Designing an antibody Fv against AF_0905

The target was the UPF0292 protein AF_0905 from Archaeoglobus fulgidus.

Target sequence: MEDYKPFFEAIDELKEKSENGWVVVVEGKKDVRSLRAIGVSGEIVVFTGYASTADTLKDRKVIILTDSDAKGMEIEKGLVEALKTYGKIPDVEIKRKIFSNVRKEISKVEEISAFYEKISGIEL

Starting Fv, numbered sequentially along each chain: VH: EVQLVQSGAEVKKPGSSVKVSCKASGGTFSDYSISWVRQAPGQGLEWMGVIIPIFDEANYAQKFQGRVTITADESTSTAYMELSSLRSEDTAVYYCARESYYRSSGYYFDYWGQGTLVTVSS VL: NFMLTQPHSVSESPGKTVTISCTRSSGSIASNYVQWYQQRPGSAPTTVIYEDNQRPSGVPDRFSGSIDSSSNSASLTISGLKTEDEADYYCQSYDSSTYHWVFGGGTKLTVL

Co-folded model of the target and the binder:
């Protein structure tokens, strides 16, 4: 039986940081809809390219929340490097916490809302 | 308008090297990766490798490891593919292609260069 | 490290429907999105399907893509065939273990 407490704690941390001015970067519009459904209320930016996205975010506190697969990790690595040129260190740990105990079930940010409903019993 | 414009056709002797250029315009060069794909006469598409300019990192198909070098020059928005120790089997059209991420569209090669014919003959 | 296998050629009459298969040799076809490219003679390839079943703007809705997990394959279906559809078609997917792109061997479509 899976223990989902760390997953819910990571989601709560994400929501709290979002409420406190952290900008969340995702890969697509389906990810935005998934995060809104679970109550992420702050600014969410869709990745459009390494340099352009980093320039948009250079004066912001950033959480990178790309998919937990090889392509999502590649995007994360590149965006971390692009933000480094502005002296910014984005949060990449919330993504690790969200997926670390559920990667057998989901790997994509767009899947979070349906999974949250499934394991919480809360209709979103 | 995004365009990928490649250098002109080349005729090479076996054992030599060729370096093909791919100049990008109409976008931000450091936003995307550039892949190289070749196609021998009458044959299919064969992926050779990619350069990811933002962290200056190339990744190569195993078949070409040790013979191919892919580089990028951000100041000129140009990617390069160099293939060494050429053989007659390397006669092909060489394409550059942009891997771009549109928001809800995912990953694919959205723009291709016109192709560069490289002929290897004695 | 996987291969994508396509039939070498397919043919069908104008107005009919053709399906081109793309079978993955190891690992699941569903692990990564499948793209389809069309290449007319003397031209660079263009995308007709991305993310398994999505069409870029300007691609007619008679082009469709699908995944069949039981046969571990993707399919490109072209209905209402036109002579202009005569081309080579390639499937493509990403190998997450090596960070490599993999192309299928290609299928020559002849419209008779």

All structures and binding effects were computational predictions, and nothing was measured experimentally.

The first mutant combined heavy-chain Y101->G and Y107->K in CDR-H3. The starting Fv could not be placed reliably on the target, so neither tyrosine had assignable contacts. Predicted binding remained just as poor. The placement was still too uncertain to explain the result, and the starting design stayed as the template, the design on which further replacements were made.

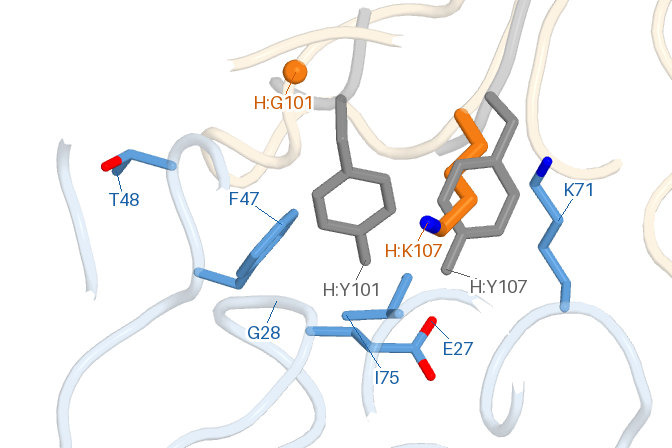
Heavy-chain Y101->G and Y107->K near target E27, F47, K71 and I75, with old side chains in gray, new ones in orange and target residues in blue. In every panel, a dashed line is a polar contact in that particular model; a bond that most other predictions lack is treated as absent in the text.

The next mutant carried heavy-chain S33->A, E57->T and S104->T with light-chain S31->D, again at positions with unknown contacts. Predicted binding was no better, and no dependable pose emerged. This mutant nevertheless became the template.

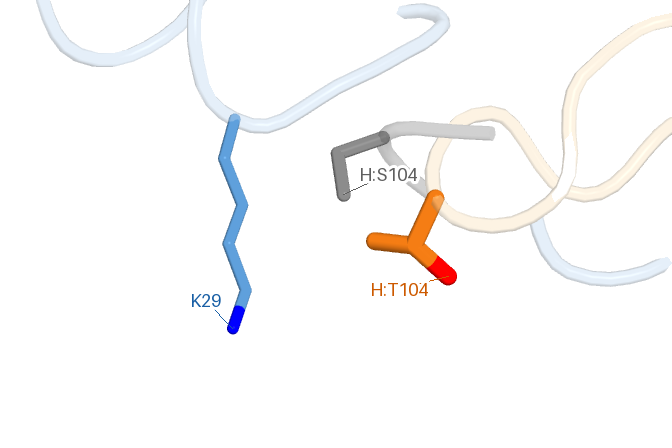
Heavy-chain S104->T beside target K29.

Heavy-chain F55->Y and D56->G then altered neighboring CDR-H2 residues, neither with an established target partner. Predicted binding was unchanged. Adding a hydroxyl and removing a carboxylate did not settle the pose, and the pair was dropped.

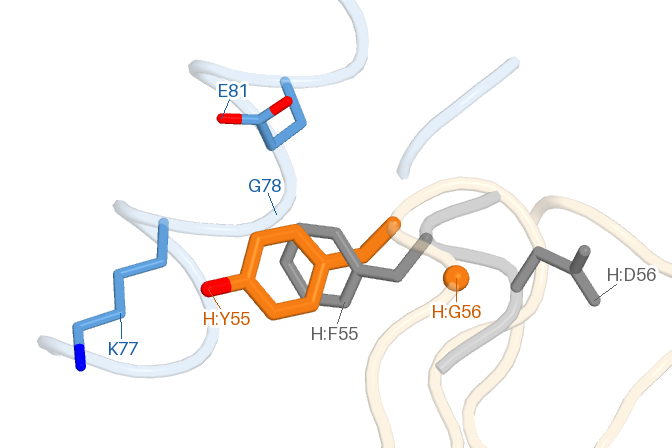
Heavy-chain F55->Y and D56->G with target K77, G78 and E81.

Another mutant spanned the heavy-chain loops with A33->H, F55->Y, S105->R and Y107->W, where the old contacts were likewise undefined. Predicted binding was far stronger, and this became the template. A defined interface now appeared. Heavy-chain H33 packed against target Y50 and hydrogen-bonded to it, while heavy-chain W107 lay against target F47, Y50 and K71. Heavy-chain Y55 rested on target K77 and G78 and hydrogen-bonded to the backbone of target E74. Heavy-chain R105 formed salt bridges with target E27, D67 and E110, despite the like charge of target K108 nearby. Rings around an aromatic patch and a cation among carboxylates plausibly explained the gain, but no single replacement could be credited.

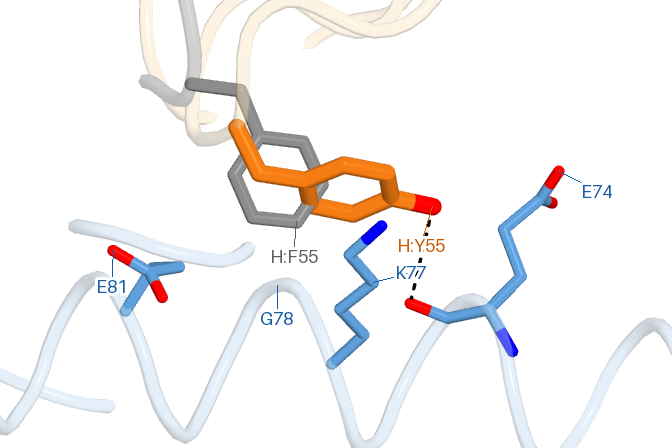
Heavy-chain F55->Y with target E74, K77, G78 and E81.

Heavy-chain Y55->F, R103->D and W107->Y came next. Y55 had contacted the target helix at E74, K77 and G78, W107 had covered target F47, Y50 and K71, and R103 in CDR-H3 had no stable partner. The combination was computed to be strongly unfavorable and was discarded. The Fv no longer had a reliable pose. The lost hydroxyl, the smaller ring or a new negative charge in a loop facing acidic target residues might each have contributed.

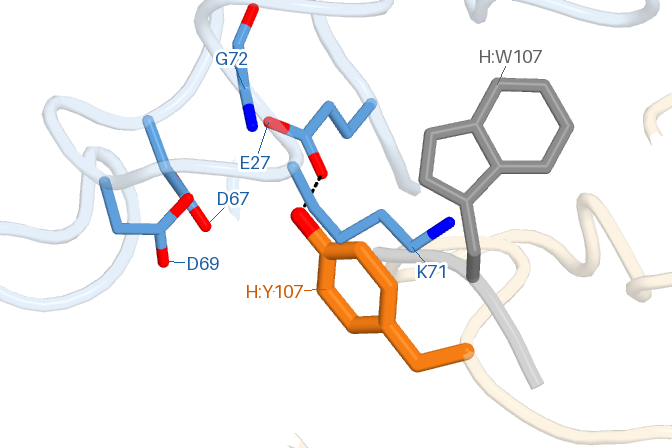
Heavy-chain W107->Y, with the old binder laid onto the new pose, near target E27, D67, D69 and K71.

The following mutant made heavy-chain I52->K, I54->W and Y55->H in CDR-H2. I52 had touched target Y50 and E74, I54 had touched target Y50, G78 and A82, and Y55 had lain along the target helix. Predicted binding was greatly reduced, so the template was retained. The new contacts looked reasonable individually. Heavy-chain K52 formed a salt bridge with target E74, heavy-chain W54 kept the old packing partners and hydrogen-bonded to the target G78 backbone, and heavy-chain H55 hydrogen-bonded to target Y50. However, heavy-chain H33 lost both its packing and its hydrogen bond with target Y50. The rebuilt loop may have displaced a better arrangement around that tyrosine.

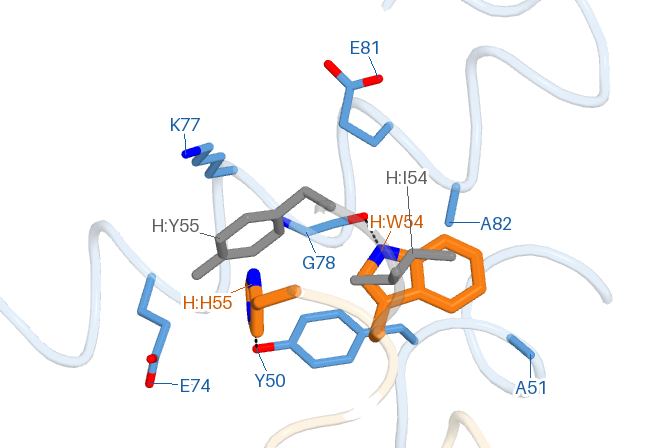
Heavy-chain I54->W and Y55->H with target Y50, E74, K77, G78 and A82.

Heavy-chain V50->R and T57->E placed charges in the same loop. V50 had made no persistent contact, and T57 had only grazed target K77. Predicted binding was essentially unchanged, and the mutant was not adopted. Heavy-chain R50 paired with target E74 and heavy-chain E57 with target K77, while some packing elsewhere disappeared, including that of heavy-chain Y101 on target T48. Charged groups must shed water to pair, and that cost or the lost packing may have canceled the benefit of the salt bridges.

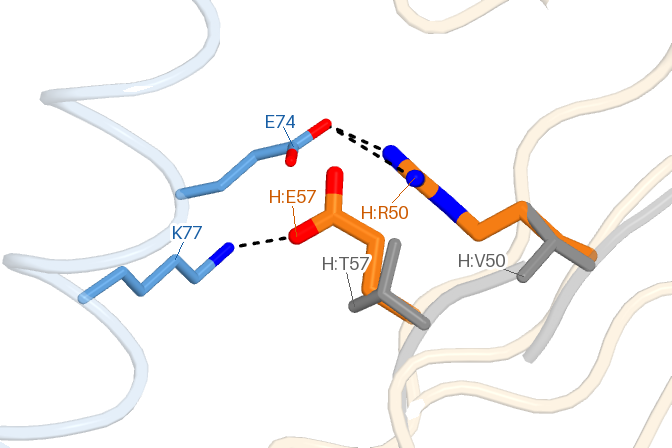
Heavy-chain V50->R and T57->E with target E74 and K77.

A further mutant joined heavy-chain V50->R, D56->G and W107->Y with light-chain Q35->K. Of the old residues, only W107 had steadily engaged the target, at F47, Y50 and K71. The set was computed to be roughly neutral and was left behind. Heavy-chain Y107 hydrogen-bonded to target Y50 and packed against target I75. Heavy-chain R50 again paired with target E74, whereas heavy-chain R105 lost its bridge to target E110. Heavy-chain G56 and light-chain K35 found no lasting partners. Tyrosine could apparently serve at heavy-chain position 107 in this setting, so the earlier loss of the pose could not simply be blamed on it.

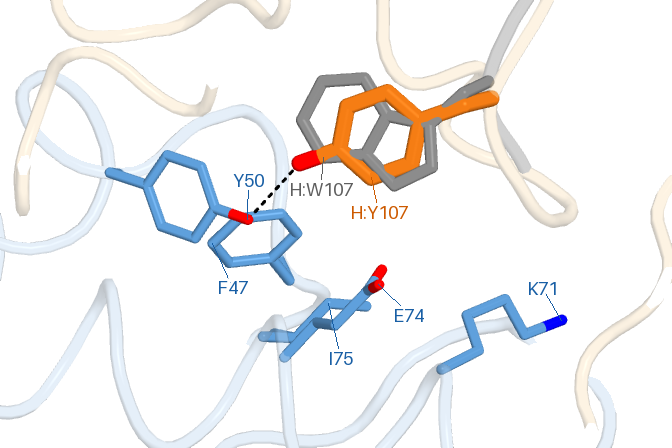
Heavy-chain W107->Y among target F47, Y50, K71, E74 and I75.

Heavy-chain T57->E and R103->S were then combined with light-chain N32->D and Q35->K in CDR-L1. Apart from the glancing contact of T57 with target K77, none of the old residues had consistently reached the target. Predicted binding was improved, and the mutant became the template. Heavy-chain E57, restored to its starting identity, formed a salt bridge with target K77. Light-chain D32 formed one with target K71, which heavy-chain W107 no longer touched. Heavy-chain S103 brushed target E27, G28, K29 and V46, and light-chain K35 had no steady partner. Matching the target lysines with carboxylates was a plausible reason for the gain. Because the K77 bridge had also appeared in a neutral mutant, the K71 bridge or the small serine may have mattered more, although neither was tested alone.

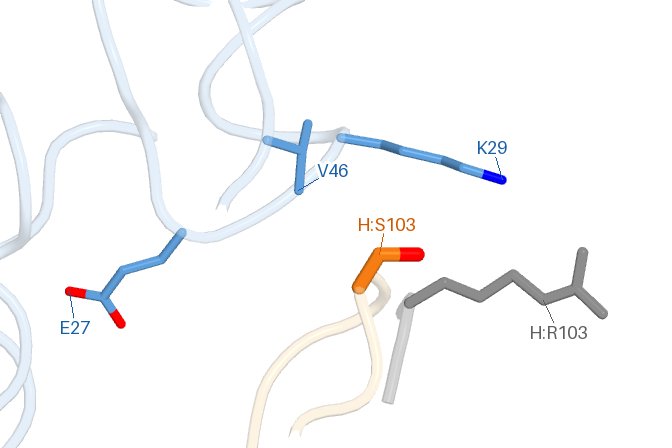
Heavy-chain R103->S near target E27, K29 and V46.

The next pair was heavy-chain V50->R and N59->Y, at CDR-H2 positions without regular target contacts. Predicted binding stayed about level, and the template stood. Heavy-chain R50 bridged to target E74 once more, and heavy-chain Y59 just skimmed the same glutamate. No mutant containing this salt bridge had improved on its template, which suggested that it offered little net benefit.

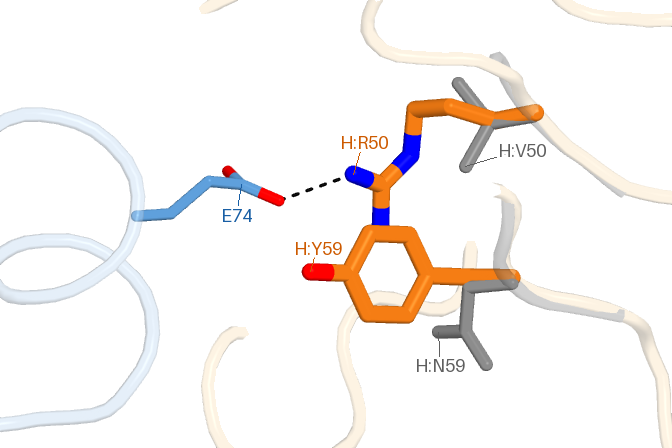
Heavy-chain V50->R and N59->Y beside target E74.

Heavy-chain S100->G changed a single CDR-H3 residue that had no sustained contact with the target. It was predicted to diminish binding sharply and was rejected. The pose became uncertain, and direct contacts did not explain why. The serine may have supported the shape of the loop carrying heavy-chain Y101, R105 and W107, whereas glycine would allow that backbone more freedom.

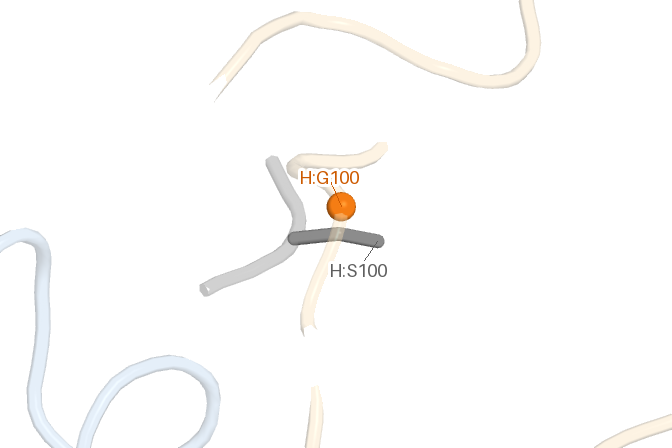
Heavy-chain S100->G, with the old binder laid onto the new pose and no target residue close enough to draw.

Light-chain H100->G removed a CDR-L3 side chain that also lacked a stable target partner. Predicted binding was about the same, and the replacement was not kept. The glycine made no steady contact either. Elsewhere, heavy-chain Y55 gained packing with target E81, while heavy-chain I54 and Y101 lost it with target G78 and T48, respectively. The histidine seemed dispensable.

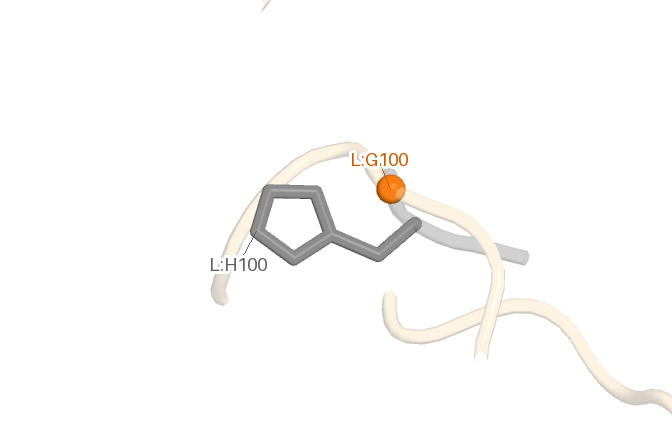
Light-chain H100->G, with no target residue near enough to show.

Light-chain T98->L was then paired with light-chain H100->G, neither old residue having held on to the target. The pair was computed to be neutral, leaving the template in place. Neither new residue engaged the target, so the added hydrophobic surface probably had nothing to cover. Heavy-chain I52 lost its packing with target E74, as did heavy-chain Y101 with target T48, without evident cost.

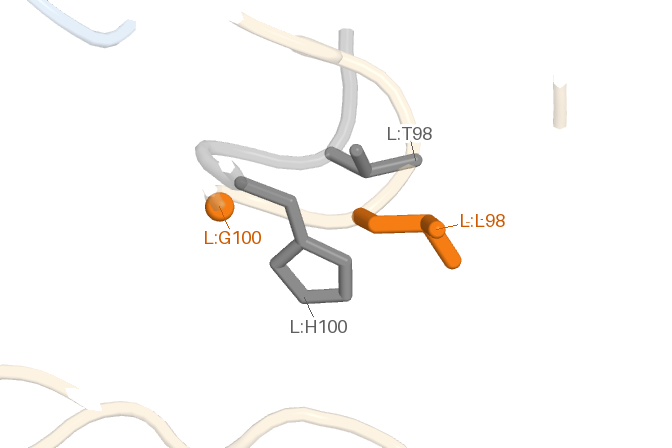
Light-chain T98->L and H100->G, with no target residue within drawing distance.

Heavy-chain H33->G removed the CDR-H1 ring that had hydrogen-bonded to target Y50 and packed against target Y50 and E74. Predicted binding was much weaker, and histidine was retained. The glycine had no steady contact, and heavy-chain I52 and Y101 lost some packing too. New interactions, including a salt bridge from heavy-chain E99 to target K71, did not compensate. As a lone replacement, this pointed to the histidine itself, which probably both held target Y50 and helped seat the neighboring loops.

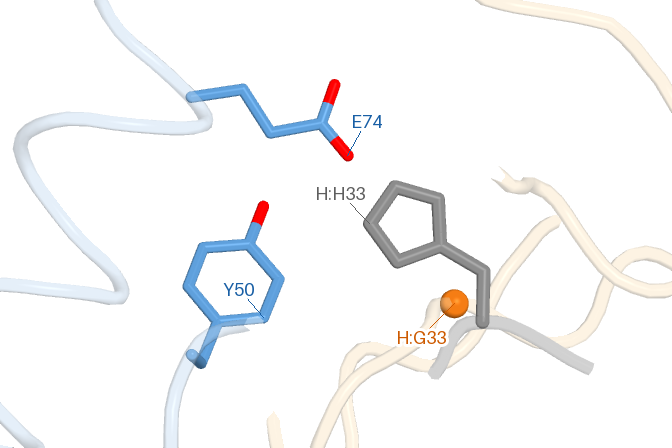
Heavy-chain H33->G with target Y50 and E74.

The best design overall was the template established by the mutant containing light-chain N32->D. Relative to the start, it carried heavy-chain S33->H, F55->Y, R103->S, S104->T, S105->R and Y107->W, plus light-chain S31->D, N32->D and Q35->K. Its predicted binding was far stronger than that of the starting Fv, although confidence in the modeled interface was only moderate.

Final sequences: VH: EVQLVQSGAEVKKPGSSVKVSCKASGGTFSDYHISWVRQAPGQGLEWMGVIIPIYDEANYAQKFQGRVTITADESTSTAYMELSSLRSEDTAVYYCARESYYSTRGWYFDYWGQGTLVTVSS VL: NFMLTQPHSVSESPGKTVTISCTRSSGSIADDYVKWYQQRPGSAPTTVIYEDNQRPSGVPDRFSGSIDSSSNSASLTISGLKTEDEADYYCQSYDSSTYHWVFGGGTKLTVL

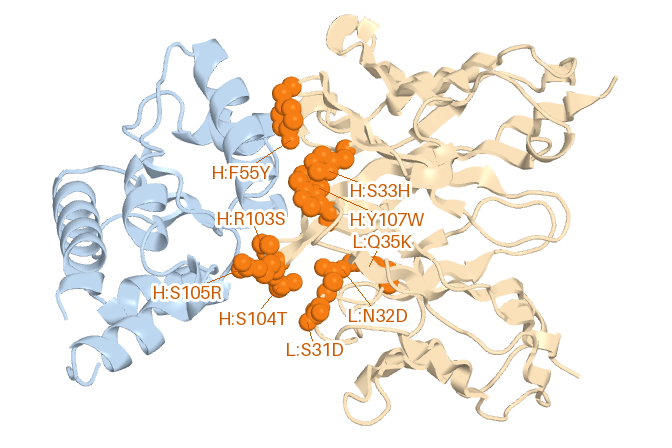
The whole final complex, with the target in pale blue, the binder in pale orange and side chains that differ from the start as orange spheres.

The predictions favored a binder that surrounded target Y50 and covered the adjacent helix. The clearest preference was histidine at heavy-chain position 33. It was accompanied in the heavy chain by isoleucines at 52 and 54, tyrosine at 55 against target K77 and G78, and aromatic rings at 101 and 107 against target F47. Heavy-chain D31, never varied, hydrogen-bonded to the target backbone from Y50 to S52, and light-chain Y94 and Y99 packed against target K71 and E74, respectively.

The favored designs also matched charges, although this evidence came from combined replacements. Arginine at heavy-chain position 105 met target E27, D31, D67 and E110, while acidic side chains at heavy-chain position 57 and light-chain position 32 met target K77 and K71. The predictions argued against glycine at heavy-chain positions 33 and 100, against the heavy-chain combination of K52, W54 and H55, and against that of F55, D103 and Y107. They gave no clear reward for an extra salt bridge to target E74.